Side-chain swaps in a nanobody against a TIGR04076 family protein

The target is a TIGR04076 family protein from an unclassified Desulfovibrio, possibly a single domain of it: MKEYPANRLPLSMGNARKPLRITVVRTTELKDIYGDTPPKGLCGQTEMTCPCFKVGDCYMVTDKGGKPPADFPCAWAWHDLFQVVLGLQLGGNYPEFEEGVYYASCTNGLHPVFFRLERVE

The starting nanobody, numbered sequentially along its chain, is: QVQLQESGGGLVQAGGSLRLSCAASGNIDDLYRLGWYRQAPGKEREFVAAINWNGNTNYADSVKGRFTISRDNAKNTVYLQMNSLKPEDTAVYYCASASRGYWGQGTQVTVSS

Computed backbone of the complex, before any changes:
Amino acid sequence: MKEYPANRLPLSMGNARKPLRITVVRTTELKDIYGDTPPKGLCGQTEMTCPCFKVGDCYMVTDKGGKPPADFPCAWAWHDLFQVVLGLQLGGNYPEFEEGVYYASCTNGLHPVFFRLERVE
Amino acid sequence: QVQLQESGGGLVQAGGSLRLSCAASGNIDDLYRLGWYRQAPGKEREFVAAINWNGNTNYADSVKGRFTISRDNAKNTVYLQMNSLKPEDTAVYYCASASRGYWGQGTQVTVSS
């Protein structure tokens, strides 16, 4: 069990939200997750990979009111990332990762996409 | 390497229409999502519209219902049909694969009142 310093600072010390860089670090295919027995689509349509993201895509989060970048292509992924976006923007850190960094995924159950979020100056 | 070349800009009266074209070439992963951005004098560049290879689109609120983005994948060309133009639409319009970091040179659109 780790002990924290008795006078540790709160998760956020300022109210100025810092910008973030979101980078797509991995996309997946249906076969990566399900092999030869992928889930069947209701109408037979199944996208093998995410239609919105490619590895290396980069989006800057500069809005201080919690809005996605205007050109961010997937509202579902934004919803999935928002809690980490807010925590990082407010100066928070997550002890599993480096200062100002988090790795997350969307909740798509067919071909999830993985993101690296980092606070930038 | 990615190349993006805009065309179709010009001068138009308020209420008029204009169609921009963007000829694109390069690696398919860099072109799967293309968009239009604009920058008016003294303002920051802003998003206008984007379209994925599969035809999915998204638009800035300020242009919804007036502008239509489309693409012809056989020609690697993306279009922006701009209807009901307003003086506020006056800007340099850029074609971009913005998430990949590629930008065209821009084409001027001027809407007179």

All structures and binding outcomes here are computational predictions, and none has been measured.

1. The first design swaps the binder's tyrosine 32 to phenylalanine, arginine 33 to leucine and alanine 98 to serine. The predicted loss is large, so the starting sequence remains the incumbent, the best design so far. Tyr32, in CDR1, hydrogen-bonds to target Asp57 and the backbone of Cys52 and Lys54, while Arg33 bonds to the target's backbone at Asp71. Neither replacement side chain can form such bonds, and Ala98 only grazes Asp71. The variant cannot be placed reliably, leaving its own contacts unknown.

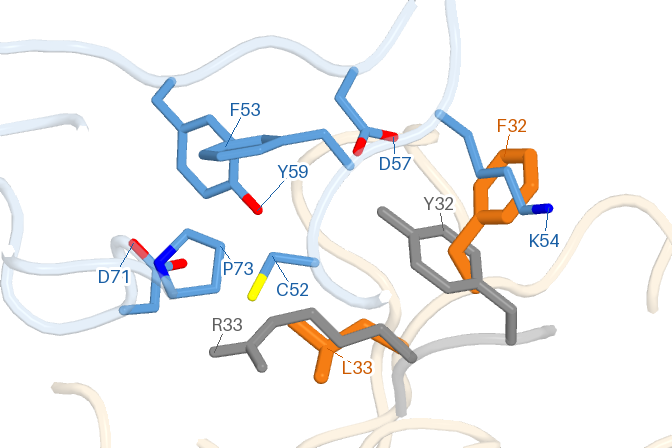
Tyrosine 32 to phenylalanine and arginine 33 to leucine, overlaid on the earlier pose near target Lys54, Asp57 and Asp71, with old side chains gray, new ones orange and target residues blue. Each close-up shows one of several predicted models, with close polar atoms joined by dashes; only those that persist from model to model count as bonds in the text.

2. Tyrosine 32 to histidine and serine 99 to proline together are predicted to impair binding severely. In CDR3, Ser99 hydrogen-bonds to target Asp57 and pairs backbone to backbone with Cys58 in a target strand. Proline lacks both a hydroxyl and an amide hydrogen, whereas histidine remains aromatic and polar. Proline is thus the likelier liability, although no dependable pose confirms this.

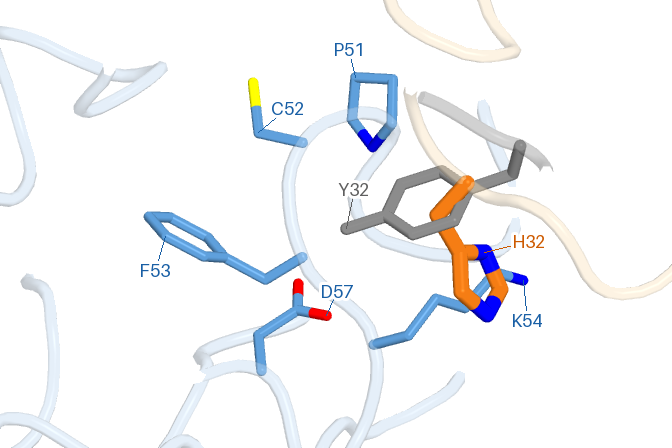
Tyrosine 32 to histidine, overlaid on the earlier pose beside target Phe53, Lys54 and Asp57.

3. Swapping tyrosine 32 to arginine and serine 99 to threonine is strongly disfavored by the calculation. Arginine gives up the ring that lies against target Cys52, Phe53 and Lys54. Threonine keeps a hydroxyl but adds a methyl group where Ser99 sits close to target Asp57 and Tyr59. Either could spoil the fit, and the modelled placement is uncertain.

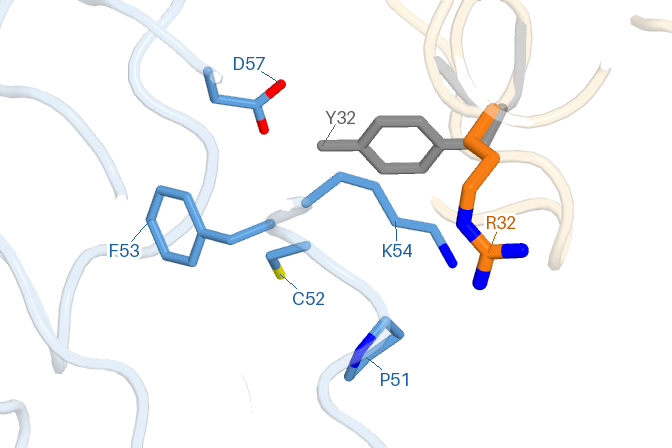
Tyrosine 32 to arginine, superposed on the earlier pose near target Cys52, Phe53 and Lys54.

4. With arginine 33 to leucine, asparagine 54 to serine and serine 99 to arginine, the design is predicted to bind much more weakly. No trustworthy complex emerges. Arginine might seem a good partner for target Asp57, but it may be too long for the space Ser99 fills. The design also forfeits Arg33's hydrogen bond, while the binder's Asn54, in CDR2, has little contact to lose.

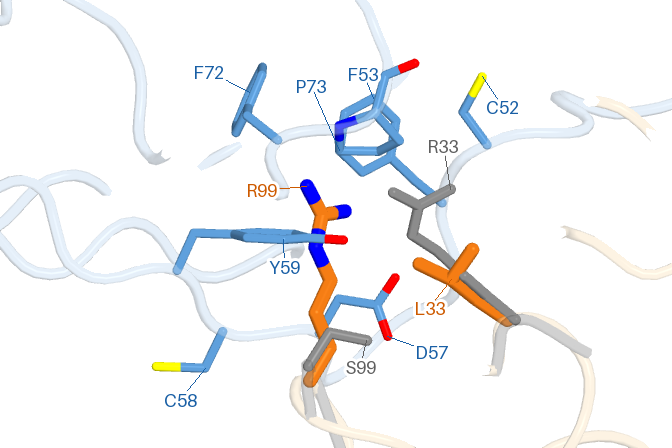
Serine 99 to arginine and arginine 33 to leucine, overlaid on the earlier pose near target Asp57, Tyr59 and Pro73.

5. This design combines tyrosine 32 to valine, arginine 33 to glutamate and asparagine 58 to arginine. The result is a large predicted loss, with no reliable pose. Valine offers neither tyrosine's broad face nor its hydroxyl, and glutamate puts a negative charge where Arg33 approaches target Asp71, which may repel it. The binder's Asn58 has no consistent contact, so that swap is hard to interpret.

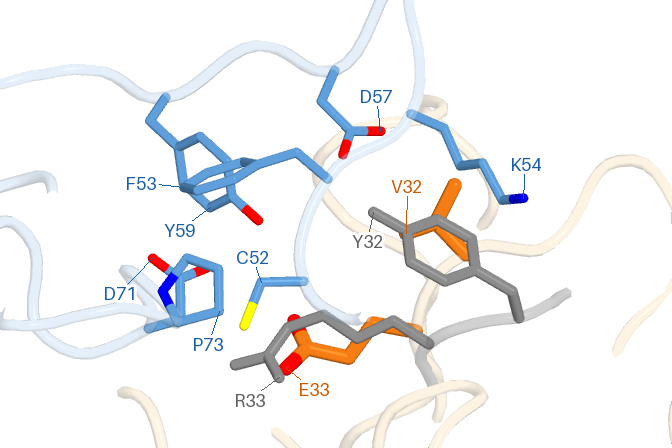
Tyrosine 32 to valine and arginine 33 to glutamate, set on the earlier pose near target Phe53, Asp57 and Asp71.

6. Aspartate 29 to valine, tyrosine 32 to proline and serine 99 to proline are together heavily disfavored by the calculation. Valine cannot keep Asp29's salt bridge to target Lys54, but the prolines are more drastic changes. They constrain two binder loops and remove both side chains' hydrogen bonds to target Asp57. Without a credible pose, the effects cannot be separated.

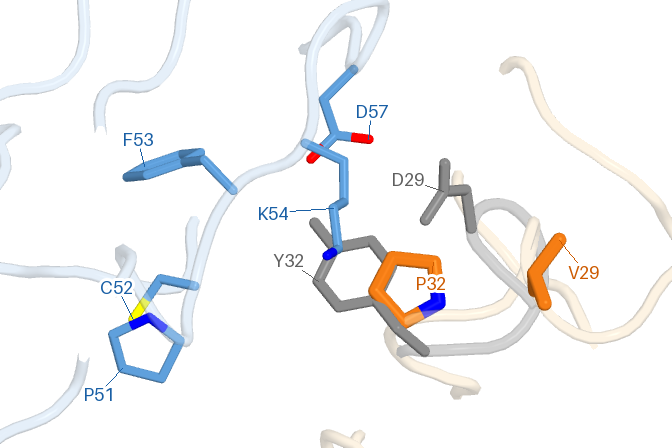
Tyrosine 32 to proline and aspartate 29 to valine, overlaid on the earlier pose near target Lys54 and Asp57.

7. Two swaps, arginine 33 to lysine and arginine 100 to lysine, are predicted to impair binding greatly. Arg100, in CDR3, forms a salt bridge with target Asp57 and a hydrogen bond to the backbone of Val55. Both positive charges survive, yet the pose becomes uncertain. This suggests that at least one position needs arginine's reach or its flat guanidinium group, which can donate several hydrogen bonds.

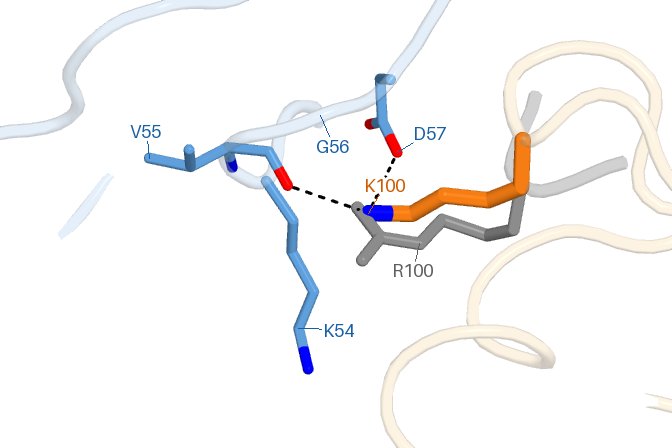
Arginine 100 to lysine beside target Val55, Gly56 and Asp57.

8. Changing asparagine 52 to isoleucine and serine 99 to tryptophan brings a steep predicted loss. Asn52, in CDR2, hydrogen-bonds to the backbone of target Pro51, which isoleucine's hydrocarbon side chain cannot do. Tryptophan may crowd the target strand at Asp57 to Tyr59. Both explanations are inferences, as the variant finds no convincing position.

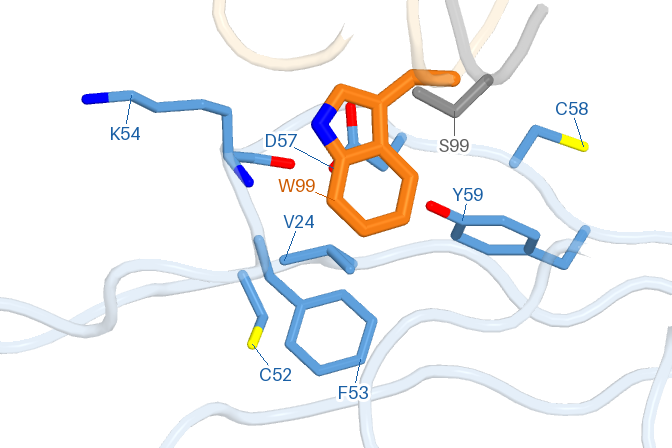
Serine 99 to tryptophan, superposed on the earlier pose near target Asp57, Cys58 and Tyr59.

9. The calculation strongly disfavors tyrosine 32 to methionine, asparagine 52 to lysine and serine 99 to glutamate in combination. Methionine cannot replace tyrosine's hydroxyl, lysine may overshoot Asn52's partner on the target backbone, and glutamate brings like charge toward target Asp57. With the pose unresolved, any of these could be responsible.

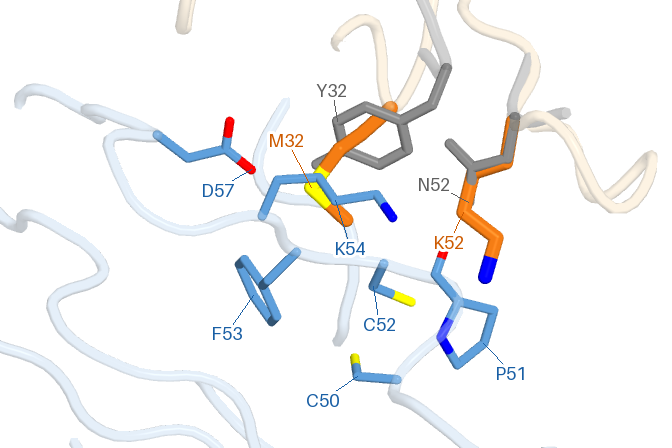
Tyrosine 32 to methionine and asparagine 52 to lysine, overlaid on the earlier pose near target Pro51, Cys52 and Phe53.

10. A design with aspartate 29 to valine, arginine 33 to isoleucine and arginine 100 to threonine is predicted to bind far more weakly. It cannot be positioned with confidence. The short, uncharged replacements for the arginines are unlikely to reproduce their bonds to target Asp71, Val55 and Asp57. That alone could explain the result, so little is learned about valine.

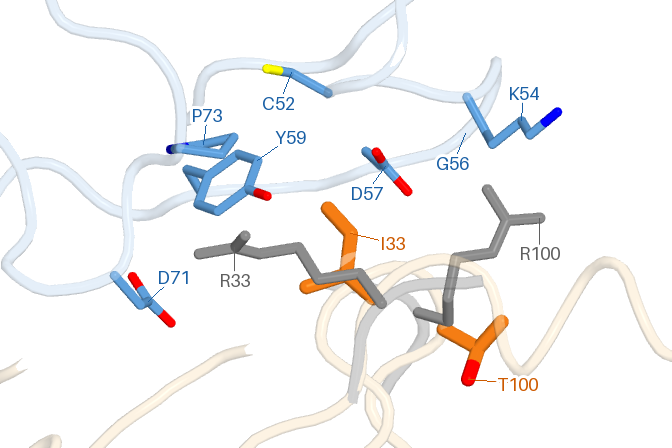
Arginine 33 to isoleucine and arginine 100 to threonine, set on the earlier pose near target Asp57, Asp71 and Pro73.

11. Asparagine 54 to isoleucine, paired with arginine 100 to phenylalanine, gives a large predicted loss and no dependable complex. The binder's Asn54 only brushes target Glu47 and Pro51. Position 100 is the more plausible cause, since phenylalanine can neither pair with the charge of target Asp57 nor hydrogen-bond to the backbone of Val55.

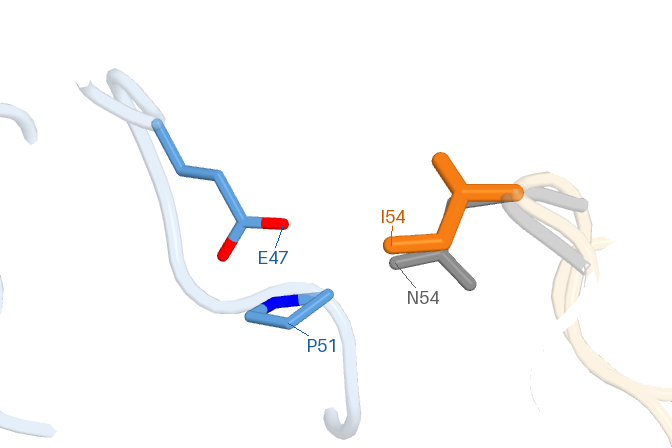
Asparagine 54 to isoleucine, overlaid on the earlier pose near target Glu47 and Pro51.

12. Aspartate 29 to valine and tyrosine 32 to histidine together are predicted to improve binding, and this design becomes the incumbent. Val29 trades the salt bridge for nonpolar contact with target Lys54. His32 loses tyrosine's backbone hydrogen bonds and its contact with target Cys52, but still rests against Phe53 and Lys54 and bonds to Asp57. A smaller polar ring appears sufficient, which points toward proline as the problem in design 2. The contacts do not fully explain the gain, and neither swap can take sole credit.

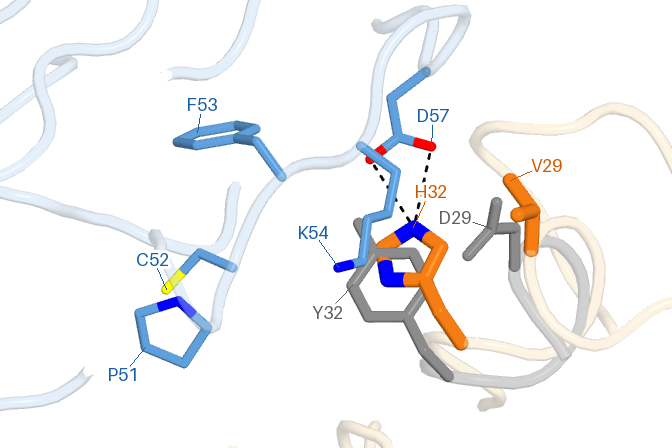
Tyrosine 32 to histidine and aspartate 29 to valine beside target Phe53, Lys54 and Asp57.

13. The next design swaps leucine 31 to threonine, tryptophan 53 to valine and asparagine 56 to tyrosine. It is predicted to bind more tightly, and all three swaps carry forward in the new incumbent. Where Asn56 only skims target Pro51, Tyr56 settles against it, a pairing that suits aromatic and proline rings. Arg100 also gains contact with target Gly56. Binder positions 31 and 53 make no lasting contact before or after, so Tyr56 is the most visible explanation, though it is not tested alone.

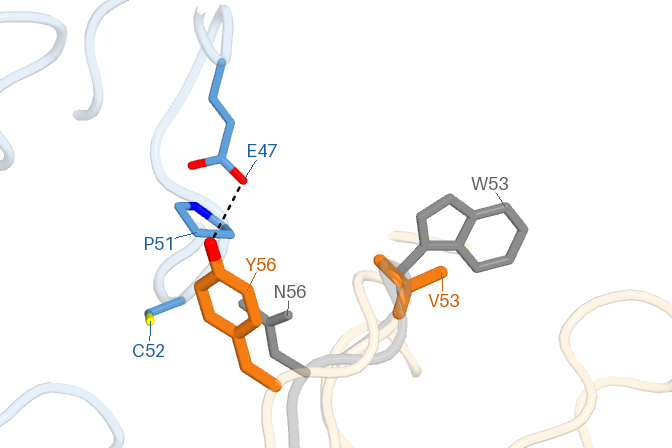
Asparagine 56 to tyrosine and tryptophan 53 to valine near target Glu47, Pro51 and Cys52.

14. Tyrosine 56 to phenylalanine, alanine 98 to glycine and arginine 100 to proline are jointly predicted to impair binding sharply. Phenylalanine keeps a ring for target Pro51, but proline cannot supply Arg100's salt bridge or its reach toward target Val55. Glycine and proline may also reshape CDR3 on either side of Ser99. The pose is too uncertain to distinguish these effects.

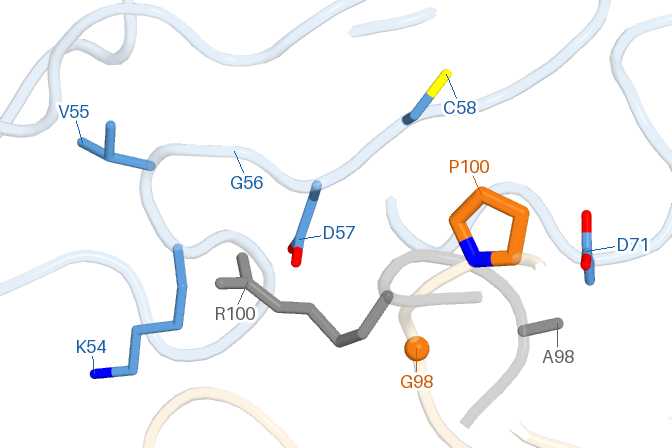
Arginine 100 to proline and alanine 98 to glycine, overlaid on the earlier pose near target Val55, Asp57 and Asp71.

15. Swapping isoleucine 28 to threonine, valine 29 to aspartate and threonine 31 to isoleucine yields a large predicted loss. Val29 lies only lightly against target Lys54 in the incumbent. The restored Asp29 makes a backbone hydrogen bond to that residue without recovering the original salt bridge, and binder positions 28 and 31 stay out of steady contact. These small differences do not explain the loss, which might reflect a change in CDR1's preferred shape.

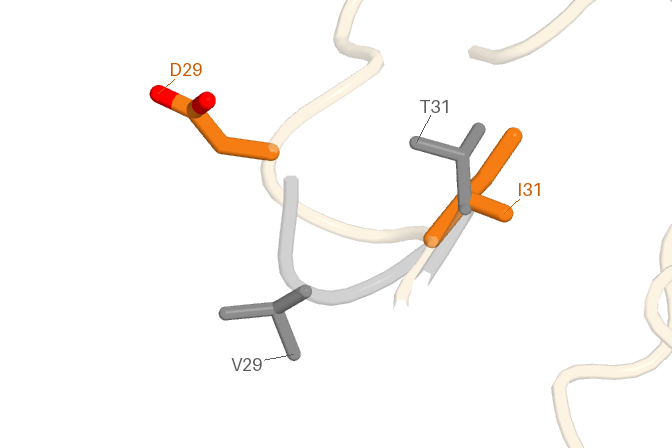
Valine 29 to aspartate and threonine 31 to isoleucine, with the old binder laid onto the new pose and no target residue near enough to draw.

16. With histidine 32 to glutamine and asparagine 52 to valine, the design is predicted to bind much more weakly. Glutamine can still donate hydrogen bonds but has no ring to lay against target Phe53 and Lys54. Valine gives up the side-chain bond to the backbone of target Pro51. Either change could account for the lack of a reliable pose.

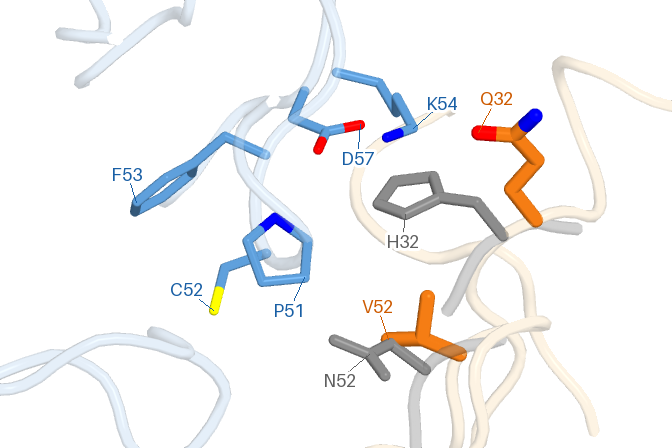
Histidine 32 to glutamine and asparagine 52 to valine near target Pro51, Phe53 and Asp57.

17. Arginine 33 to lysine and asparagine 54 to glutamine are strongly disfavored as a pair, and the calculation settles on no firm placement. Because the binder's Asn54 is peripheral, suspicion falls on Arg33, which bonds to the backbone of target Asp71 and lies against Pro73. As in design 7, positive charge alone may not preserve that fit.

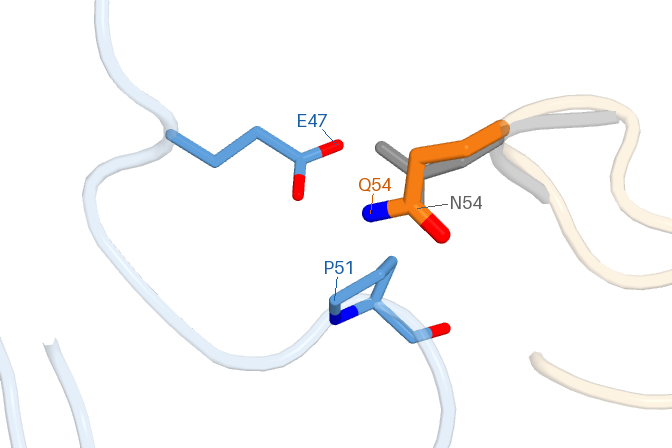
Asparagine 54 to glutamine, superposed on the earlier pose near target Glu47 and Pro51.

18. Combining arginine 33 to glutamine, asparagine 54 to lysine and serine 99 to threonine is predicted to impair binding severely. Glutamine may fall short of the target backbone at Asp71, and threonine's branch may disturb the pairing with target Cys58. Lysine could in principle approach target Glu47, but no credible pose shows it doing so.

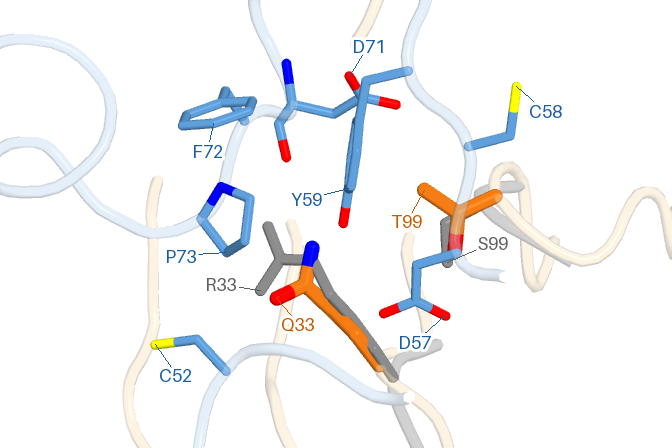
Arginine 33 to glutamine and serine 99 to threonine, overlaid on the earlier pose near target Asp57, Cys58 and Asp71.

The best overall is design 13, carrying Val29, Thr31, His32, Val53 and Tyr56. It is predicted to bind far more tightly than the start, with moderate confidence in its modelled interface.

Its sequence is: QVQLQESGGGLVQAGGSLRLSCAASGNIVDTHRLGWYRQAPGKEREFVAAINVNGYTNYADSVKGRFTISRDNAKNTVYLQMNSLKPEDTAVYYCASASRGYWGQGTQVTVSS

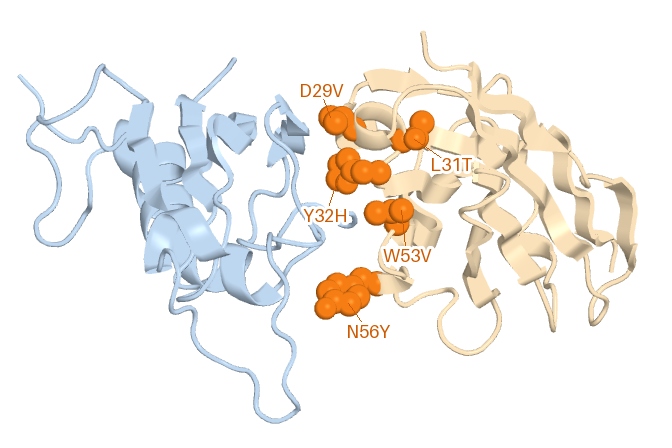
The final complex, with the target pale blue, the binder pale orange and the side chains that differ from the start shown as orange spheres.

The predictions favor a binder that surrounds target Asp57 with polar partners. These are a hydrogen-bonding ring at position 32, which also covers target Phe53 and Lys54, a small serine at 99, which allows backbone pairing with Cys58, and an arginine at 100. At the target's loop from Ala70 to Pro73, they favor keeping Arg33, alongside the untested framework residues Tyr37, which bonds to Asp71, and Phe47, which lies against Ala70 and Asp71. At target Pro51, the preferred design offers a hydrogen bond from Asn52 and an aromatic face from Tyr56. It has valine at 29, so a salt bridge to target Lys54 appears dispensable.

The calculations disfavor every design that replaces Arg33, Asn52, Ser99 or Arg100, or puts anything other than tyrosine or histidine at 32. They suggest avoiding proline in the contacting loops, extra bulk at 99, acidic side chains near target Asp57 or Asp71, and lysine as a stand-in for arginine. Since every design changes several residues, these preferences are inferred from combinations rather than established position by position.